# Interface replacements in a nanobody against ribonuclease P protein

The starting design was a 122-residue nanobody (VHH) modelled against the protein component of ribonuclease P from Acidithiobacillaceae. Every structure and outcome described here was computed, and none was checked by experiment. Residues are numbered sequentially along each chain, not by an antibody scheme.

Target: MTAKAQPHGFERRYRLRHKAEIRRTLSEGRKRSFPELACYVLANDRGFARLGLAVSRKVGNAVLRNRVKRRLREAFRQSPWRDQGKDLMVVAKPASAQGSYQTLSMRVDAVLRP

Starting design: QVQLVESGGGLVQAGGSLRLSCAASGSGSGFDDSGWYRQAPGKQRELVAVIVEEDYIAYADSVEGRSTISSDNAKNTVYLQLSSLKPEDTAVYYCNARAKRNRYSPDLEDYWGQGTQVTVSS

Predicted structure:
């Protein structure tokens, strides 16, 4: 019998999902723009980082958009800076579909580190 | 470098509509992100609507369903259509745009217009 692995509640705590919080991050956060991503960062008081994603149809078809989402989530999950109290909203640009995982990971690390 | 000029404000009766415009002049790089904010007497400036990367739109809860933000990049202009106006919408409305501090920095700076008064009478 294979145990179901992952509690959704644990994954959900790291998601920036509520409209009001996303709006606040986009409007009050500091924007950093890279060729692949526009990143909006706002300090939080939670003691850990949260990630919100917007990957529009400009990036590509559904397969490409889902791949970009998965890579950004993995880059965030693997980041050594996940313990920073930062809300991060990432808006993917078309170049994100063509960038390497390493490049996306470097961008995520750059905006999360103190 | 970037100058923002709002227009379209005025006095309107409750239930009415207004279209606000924000024209940008100067260097032509500041409109990937733009937004509308408002400030009522005695209150802090608050977000009304934002459009980022010419693509993603977010609205404040107080205006969602009765406002539309849009842009016309050929005219370097952003618009806010407000409908079903209420007296609590009375405020000075400010246009905002973000542009890079310089071409070597990923950081953006905010630019603000002078504001346009919207007054909603009952």
């Amino acid at each position: 019998m294979t145990a179901k692995a992952q509690p959704h509640g644990f994954e959900r705590r790291y998601r920036l999902r509520h409209k009001a919080e996303i709006r606040r991050t986009l409007s009050e956060g500091r924007k950093r723009s890279f060729p692949e991503l526009a990143c909006y960062v706002l300090a939080n008081d939670r003691g850990f980082a949260r990630l919100g994603l917007a990957v529009s149809r400009k990036v590509g078809n559904a397969v490409l958009r889902n791949r970009v989402k998965r890579r950004l989530r993995e880059a965030f999950r693997q980041s050594p800076w996940r313990d920073q109290g930062k809300d991060l909203m990432v808006v993917a640009k078309p170049a994100s579909a063509q960038g390497s995982y390493q490049t996306l990971s470097m961008r995520v690390d750059a905006v999360l580190r103190p | 470098q970037v100058q923002l000029v709002e227009s379209g404000g005025g006095l309107v009766q409750a239930g009415g509509s207004l279209r606000l415009s924000c024209a940008a002049s100067g260097s032509g790089s500041g409109f990937d992100d733009s937004g509308w904010y408002r400030q009522a007497p005695g209150k802090q400036r608050e977000l009304v609507a934002v459009i980022v990367e010419e693509d993603y739109i977010a609205y404040a809860d107080s205006v969602e369903g009765r406002s539309t933000i849009s842009s016309d990049n050929a005219k370097n202009t952003v618009y806010l259509q407000l409908s079903s106006l209420k007296p609590e919408d009375t405020a000075v409305y400010y246009c905002n745009a973000r542009a890079k501090r310089n071409r070597y920095s990923p950081d953006l700076e905010d630019y603000w217009g002078q504001g346009t008064q919207v007054t909603v009478s009952s």

The binder lay across a basic helix and the neighbouring strands. Its D33 (CDR1) and E53 (CDR2) formed salt bridges with target K31, while D33 and V52 packed on target Y40. In CDR3, D107 paired with target R30, and R98 hydrogen-bonded to the backbone of target L26 and S27. Framework residues L47 and D61 met target R23 on the helix.

## CDR1 and CDR3 along the target strand

D33→Y, D55→G and R98→L in the binder, compared with the starting design, produced far looser predicted binding. No reliable pose emerged, so the new contacts were unknown. The replacements removed the charge facing target K31, the side chain bonded to target S56 and the arginine that reached the helix backbone. Any of these losses could have mattered.

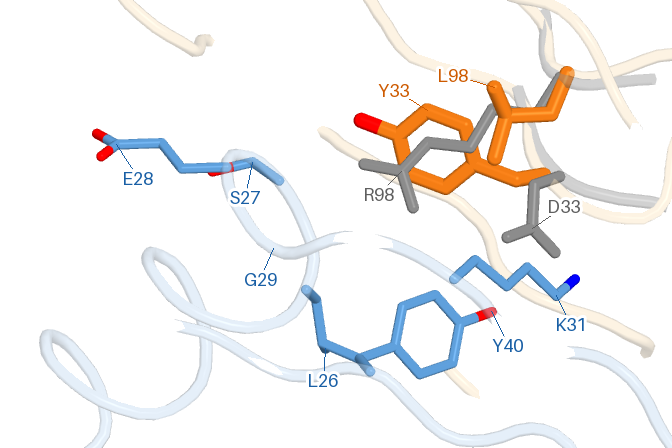
R98→L and D33→Y, laid onto the earlier pose near target L26, S27, K31 and Y40, with old side chains gray, new ones orange and target residues blue. Throughout, dashed lines are the polar contacts of just the one model drawn; the text follows the consensus of the predictions, so the two can differ.

The Y104→R, P106→V mutant was expected to bind more strongly than the starting design, and it became the running best. Neither CDR3 position had held a steady contact, and R104 still had none. V106, however, packed on target F34 and made a backbone hydrogen bond with target S33. Proline lacks an amide hydrogen, so valine may have allowed the loop to pair with the strand. Binder E53 also gained a salt bridge with target K93.

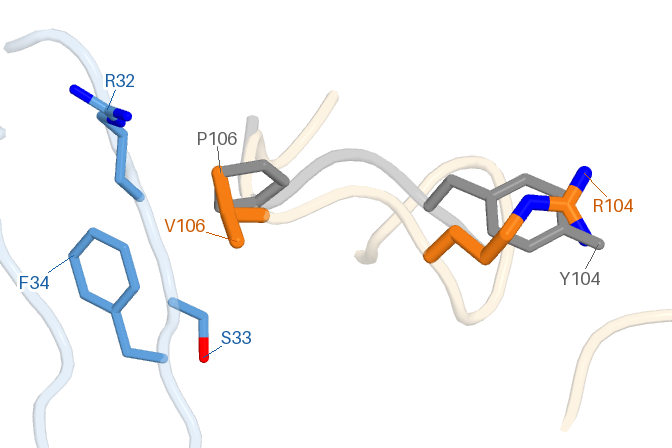
P106→V and Y104→R, shown with target R32, S33 and F34.

On the next prediction, D32→Q and D107→Y made binding about the same, and neither was kept. Q32 retained the hydrogen bond to target S33 and added one to K31. Y107 packed on target R30 and R32, where aspartate had formed salt bridges, and binder V106 lost its backbone bond. Gains and losses may have cancelled.

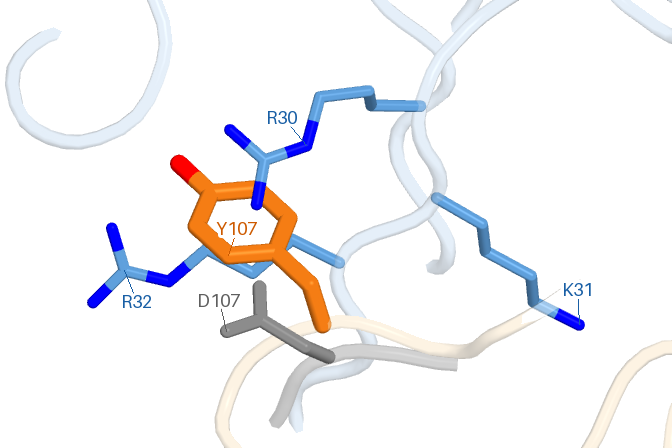
D107→Y beside target R30, K31 and R32.

Predicted affinity after D33→W, E54→S and D107→S stood far below that of the running best. The model found no dependable placement. D33 had bonded to target Y40 and D107 to target R30 and R32, whereas E54 had only grazed target K58. Removing so much negative charge opposite a basic surface was a plausible cause, as was the bulk of tryptophan.

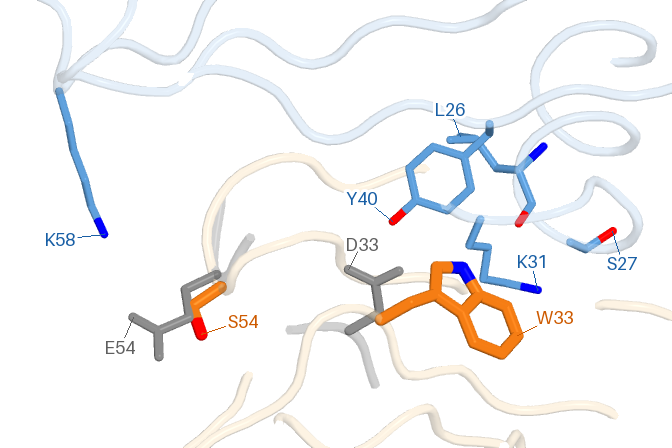
D33→W and E54→S, shown with target K31, Y40 and K58.

Here D33→M, E54→Q and L108→N lowered predicted binding. M33 spread over target K31, S33, A38, C39 and Y40 but could not keep aspartate's hydrogen bond to Y40. Q54 bonded to target K58 through the backbone. N108 packed on target R32 and lost leucine's backbone pairing with K31. The wider packing apparently did not make up for the lost bonds, and the mutant was set aside.

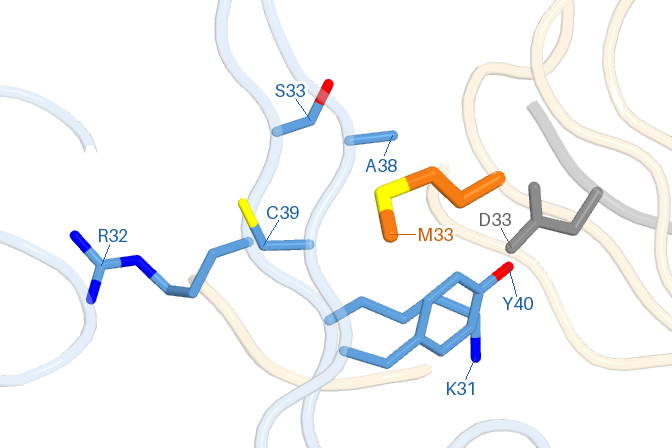
D33→M among target K31, S33, A38, C39 and Y40.

## CDR2 and the flanking loops

Applied to the running best, D55→E, R104→Y and V106→P disfavored binding in the model. E55 kept the hydrogen bond to target S56 and exchanged packing on K58 for a salt bridge with R57. The other replacements restored the starting CDR3: position 104 remained out of contact, and P106 lost the hold on target S33 and F34. This supported a role for V106, although it left the effect of E55 unresolved.

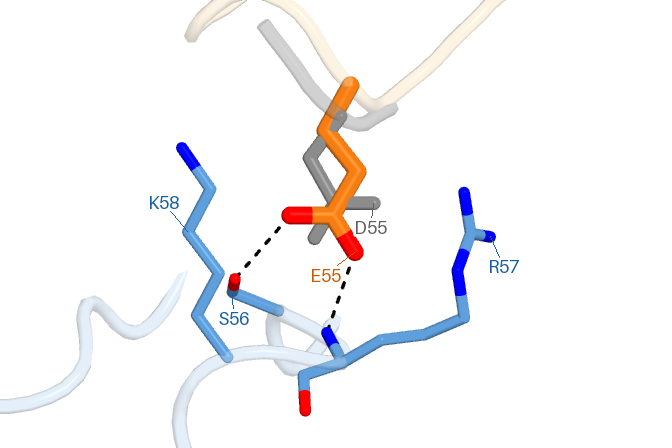
D55→E beside target S56, R57 and K58.

V52→T, Y56→S and D110→N in the binder, compared with the running best, produced much looser computed binding. V52 had packed on target Y40 and V91, and Y56 on target L26 and A54. Their more polar successors hardly reached this patch, suggesting that it needed nonpolar cover. N110 also gave up a salt bridge with target K31, though binder E54 gained one.

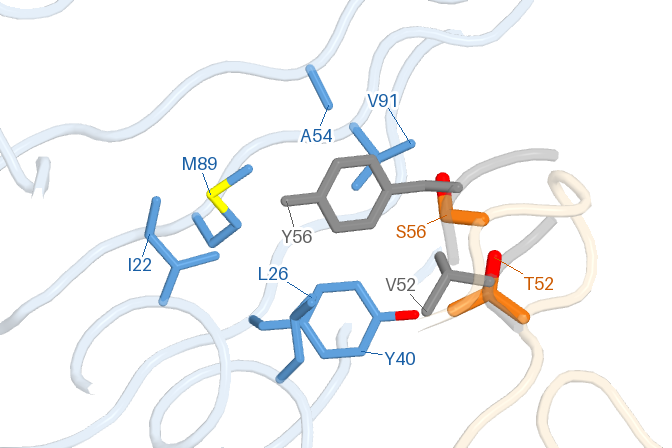
Y56→S and V52→T, shown with target L26, Y40, A54 and V91.

The D32→E, D107→E, L108→V mutant was predicted to show stronger binding than the running best, and it took that place. E32 kept the hydrogen bond to target S33 and added a salt bridge with K31, probably through its longer reach. E107 still paired with target R30 and packed on R32. V108 preserved the backbone bond to target K31 and added packing on R32, as suits a residue that favors strands. Binder K100 also bonded to the backbone of target S33, while E53 left target K93. No single replacement could be credited.

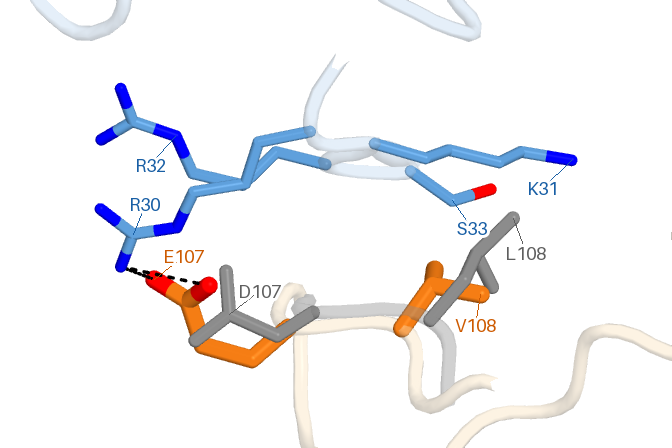
L108→V and D107→E along target R30, K31, R32 and S33.

On this prediction, E32→D, D33→N and R98→K made binding far weaker. D32 kept its salt bridge with target K31 but lost the bond to S33. N33 still bonded to target Y40 but had no charge to offer K31, and binder E53 lost its salt bridge there too. K98 rested on target K31 and Y40 without arginine's bonds to the helix backbone. Poorer charge pairing around K31 was a likely contributor.

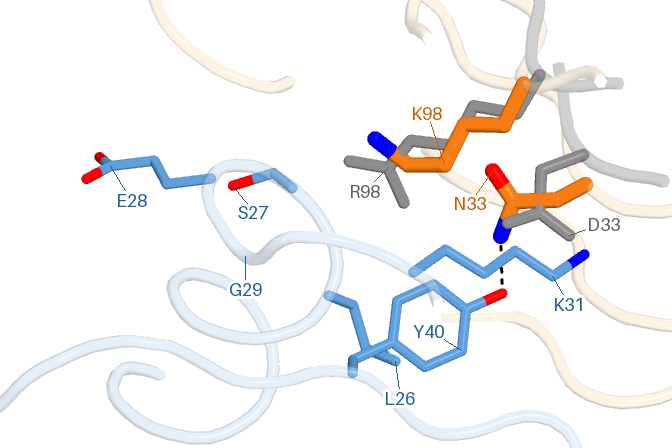
R98→K and D33→N, shown with target L26, S27, K31 and Y40.

Computed affinity after V52→D and A58→I stood far below that of the running best. I58 added target L26 to alanine's contact with R23. D52 only brushed target K31, Y40 and V91, whereas valine had packed on L26 and Y40. Even on this basic target, a carboxylate was probably costly within a largely nonpolar patch.

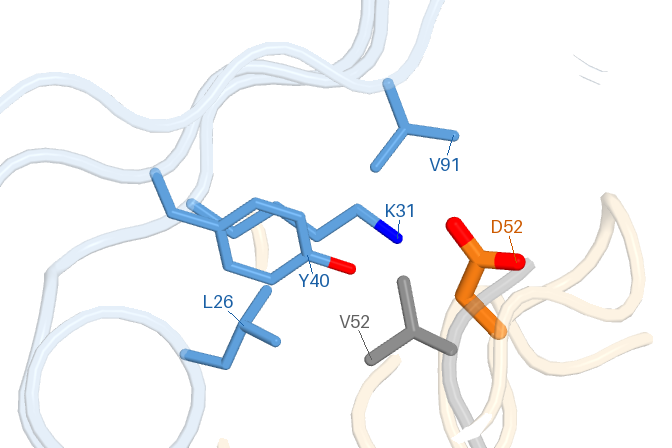
V52→D near target L26, K31, Y40 and V91.

Here Y56→L and R103→P kept predicted binding roughly steady, and the running best was retained. Binder Y56 had by then no stable contact, and L56 lightly touched target L26, A54 and V91. Position 103 had no lasting contact with either side chain, consistent with the small effect.

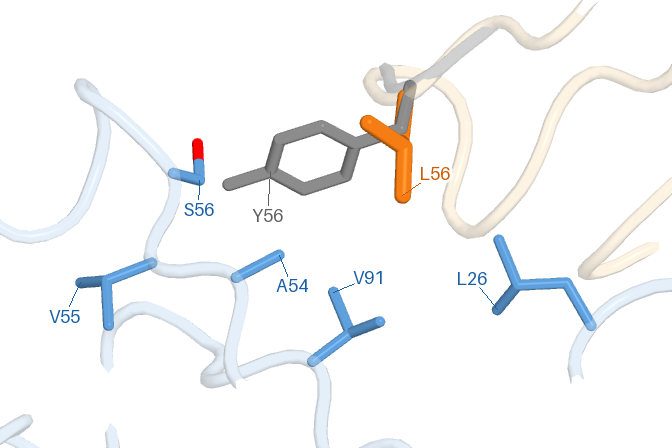
Y56→L near target L26, A54, S56 and V91.

## The helix face and the strand edge

Applied to the running best, R98→D and V106→Y strongly disfavored binding in the model. No trustworthy pose was obtained. Aspartate could not have donated the hydrogen bonds that R98 made to the backbone of target L26 and S27. Tyrosine may also have been too large for valine's place against target R32 and F34, but the two effects could not be separated.

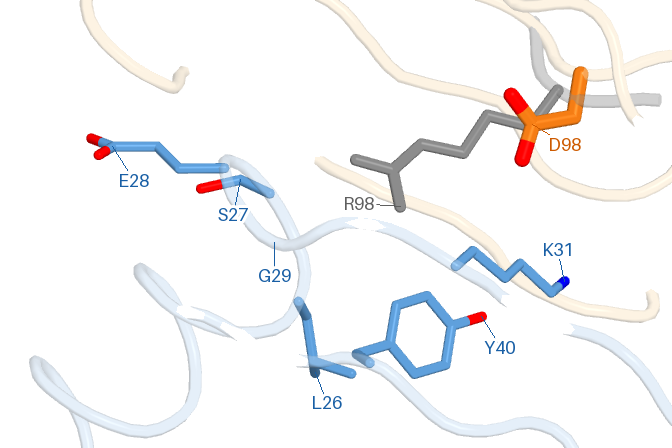
R98→D, laid onto the earlier pose near target L26, S27, K31 and Y40.

Y56→L, A58→F and R98→K in the binder, compared with the running best, produced tighter predicted binding, and all were carried forward. F58 packed on target L26, where alanine had touched R23. L56 made only glancing contacts with target A54, S56 and V91. K98 gave up arginine's backbone bonds and lay loosely near target L26, S27, K31 and Y40. Binder V52 regained target V91, and E53 regained K93. Better nonpolar cover from F58 was a reasonable explanation, though it was not tested alone. The result also suggested that R98→K had not been the main liability in its earlier mutant.

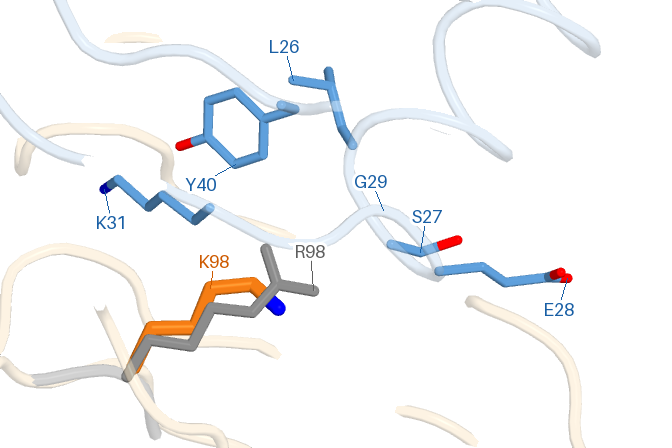
R98→K near target L26, S27, K31 and Y40.

The V52→P, L56→R, V108→I mutant was expected to show much weaker binding than the running best. P52 scarcely touched target Y40 and lost valine's packing on L26 and V91. R56 found no steady partner and brought positive charge toward a basic surface. I108 packed on target K31 and S33 but lacked valine's backbone bond to K31. Both the nonpolar patch and the strand pairing appeared to have suffered.

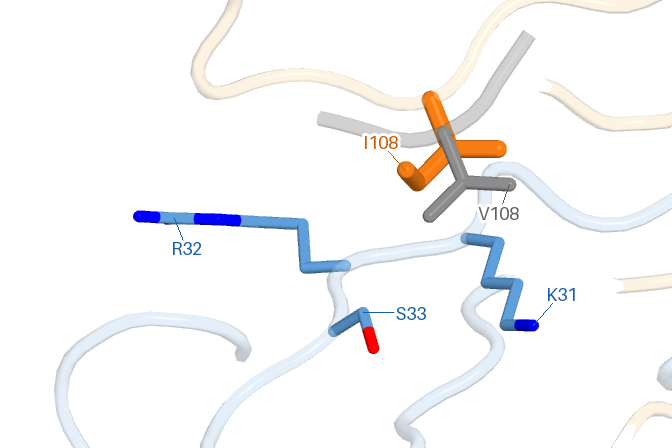
V108→I beside target K31, R32 and S33.

On this prediction, D33→S and V108→I made binding far weaker. The mutant had no well-defined pose. Serine removed the charge that D33 had presented to target K31 and may have been too short to bond to Y40. Isoleucine had already accompanied a loss of backbone pairing at binder position 108, so either replacement could have been responsible.

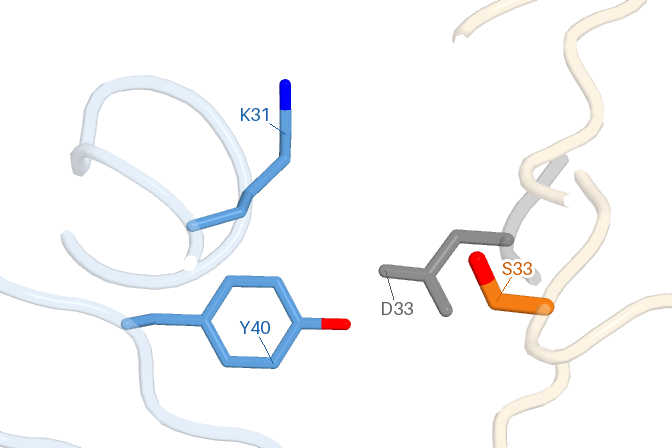
D33→S, shown with target K31 and Y40.

Modelled affinity after L56→I and V108→N stood below that of the running best. I56 packed on target A54 and S56, which leucine had only skimmed, and N108 retained valine's backbone bond and packing at target K31. Binder K100 lost its bond to target S33, but other contacts were gained, so the contacts did not clearly explain the decline.

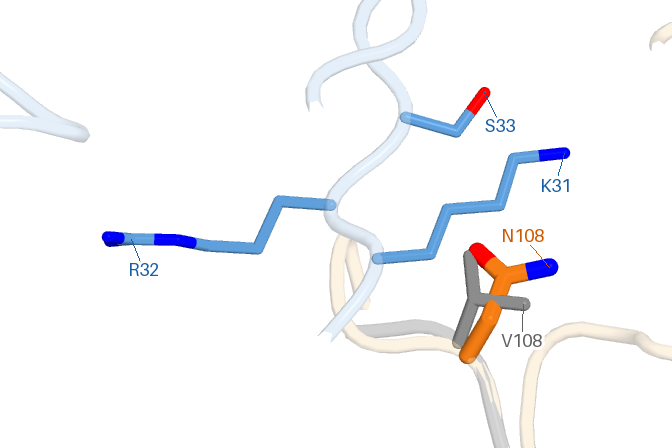
V108→N beside target K31, R32 and S33.

## The final interface

The best design overall carried D32→E, Y56→L, A58→F, R98→K, Y104→R, P106→V, D107→E and L108→V. It was predicted to bind far better than the starting design, with a confidently modelled interface.

Final design: QVQLVESGGGLVQAGGSLRLSCAASGSGSGFEDSGWYRQAPGKQRELVAVIVEEDLIFYADSVEGRSTISSDNAKNTVYLQLSSLKPEDTAVYYCNAKAKRNRRSVEVEDYWGQGTQVTVSS

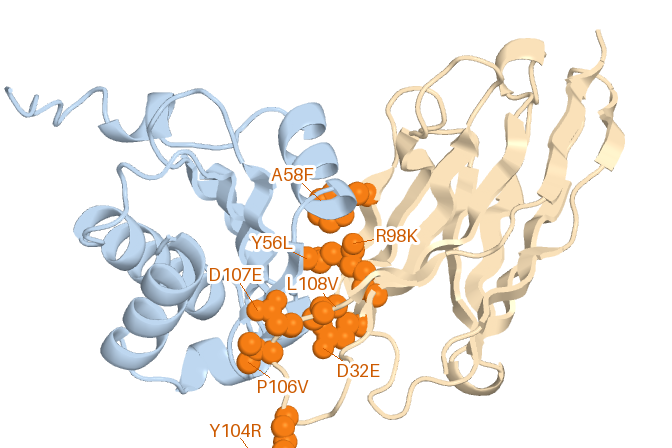
The whole final complex, with the target pale blue, the binder pale orange and the side chains that differ from the start as orange spheres.

## What this target wants from a binder

Because the replacements came in groups, these preferences were inferred from recurring patterns. The predictions favored acidic side chains around target K31, supplied by binder E32, D33 and E53. Every mutant that replaced D33, whether with an aromatic, nonpolar or neutral polar residue, fared worse. The best design also kept binder D55 against target S56 and K58, and D61 against target R23.

Along the target strand from K31 to F34, the predictions favored CDR3 backbone pairing, with valine at binder positions 106 and 108 and E107 between them. Over target L26, Y40 and V91, they favored nonpolar cover from binder V52 and F58. Binder position 98 accommodated arginine or lysine, while positions 103 and 104 made no steady contact.

The predictions argued against removing the charge at binder position 33, placing a polar residue or proline at 52, or using proline or tyrosine at 106. Isoleucine or asparagine at 108, and leucine or aspartate at 98, likewise appeared only in mutants predicted to bind more weakly.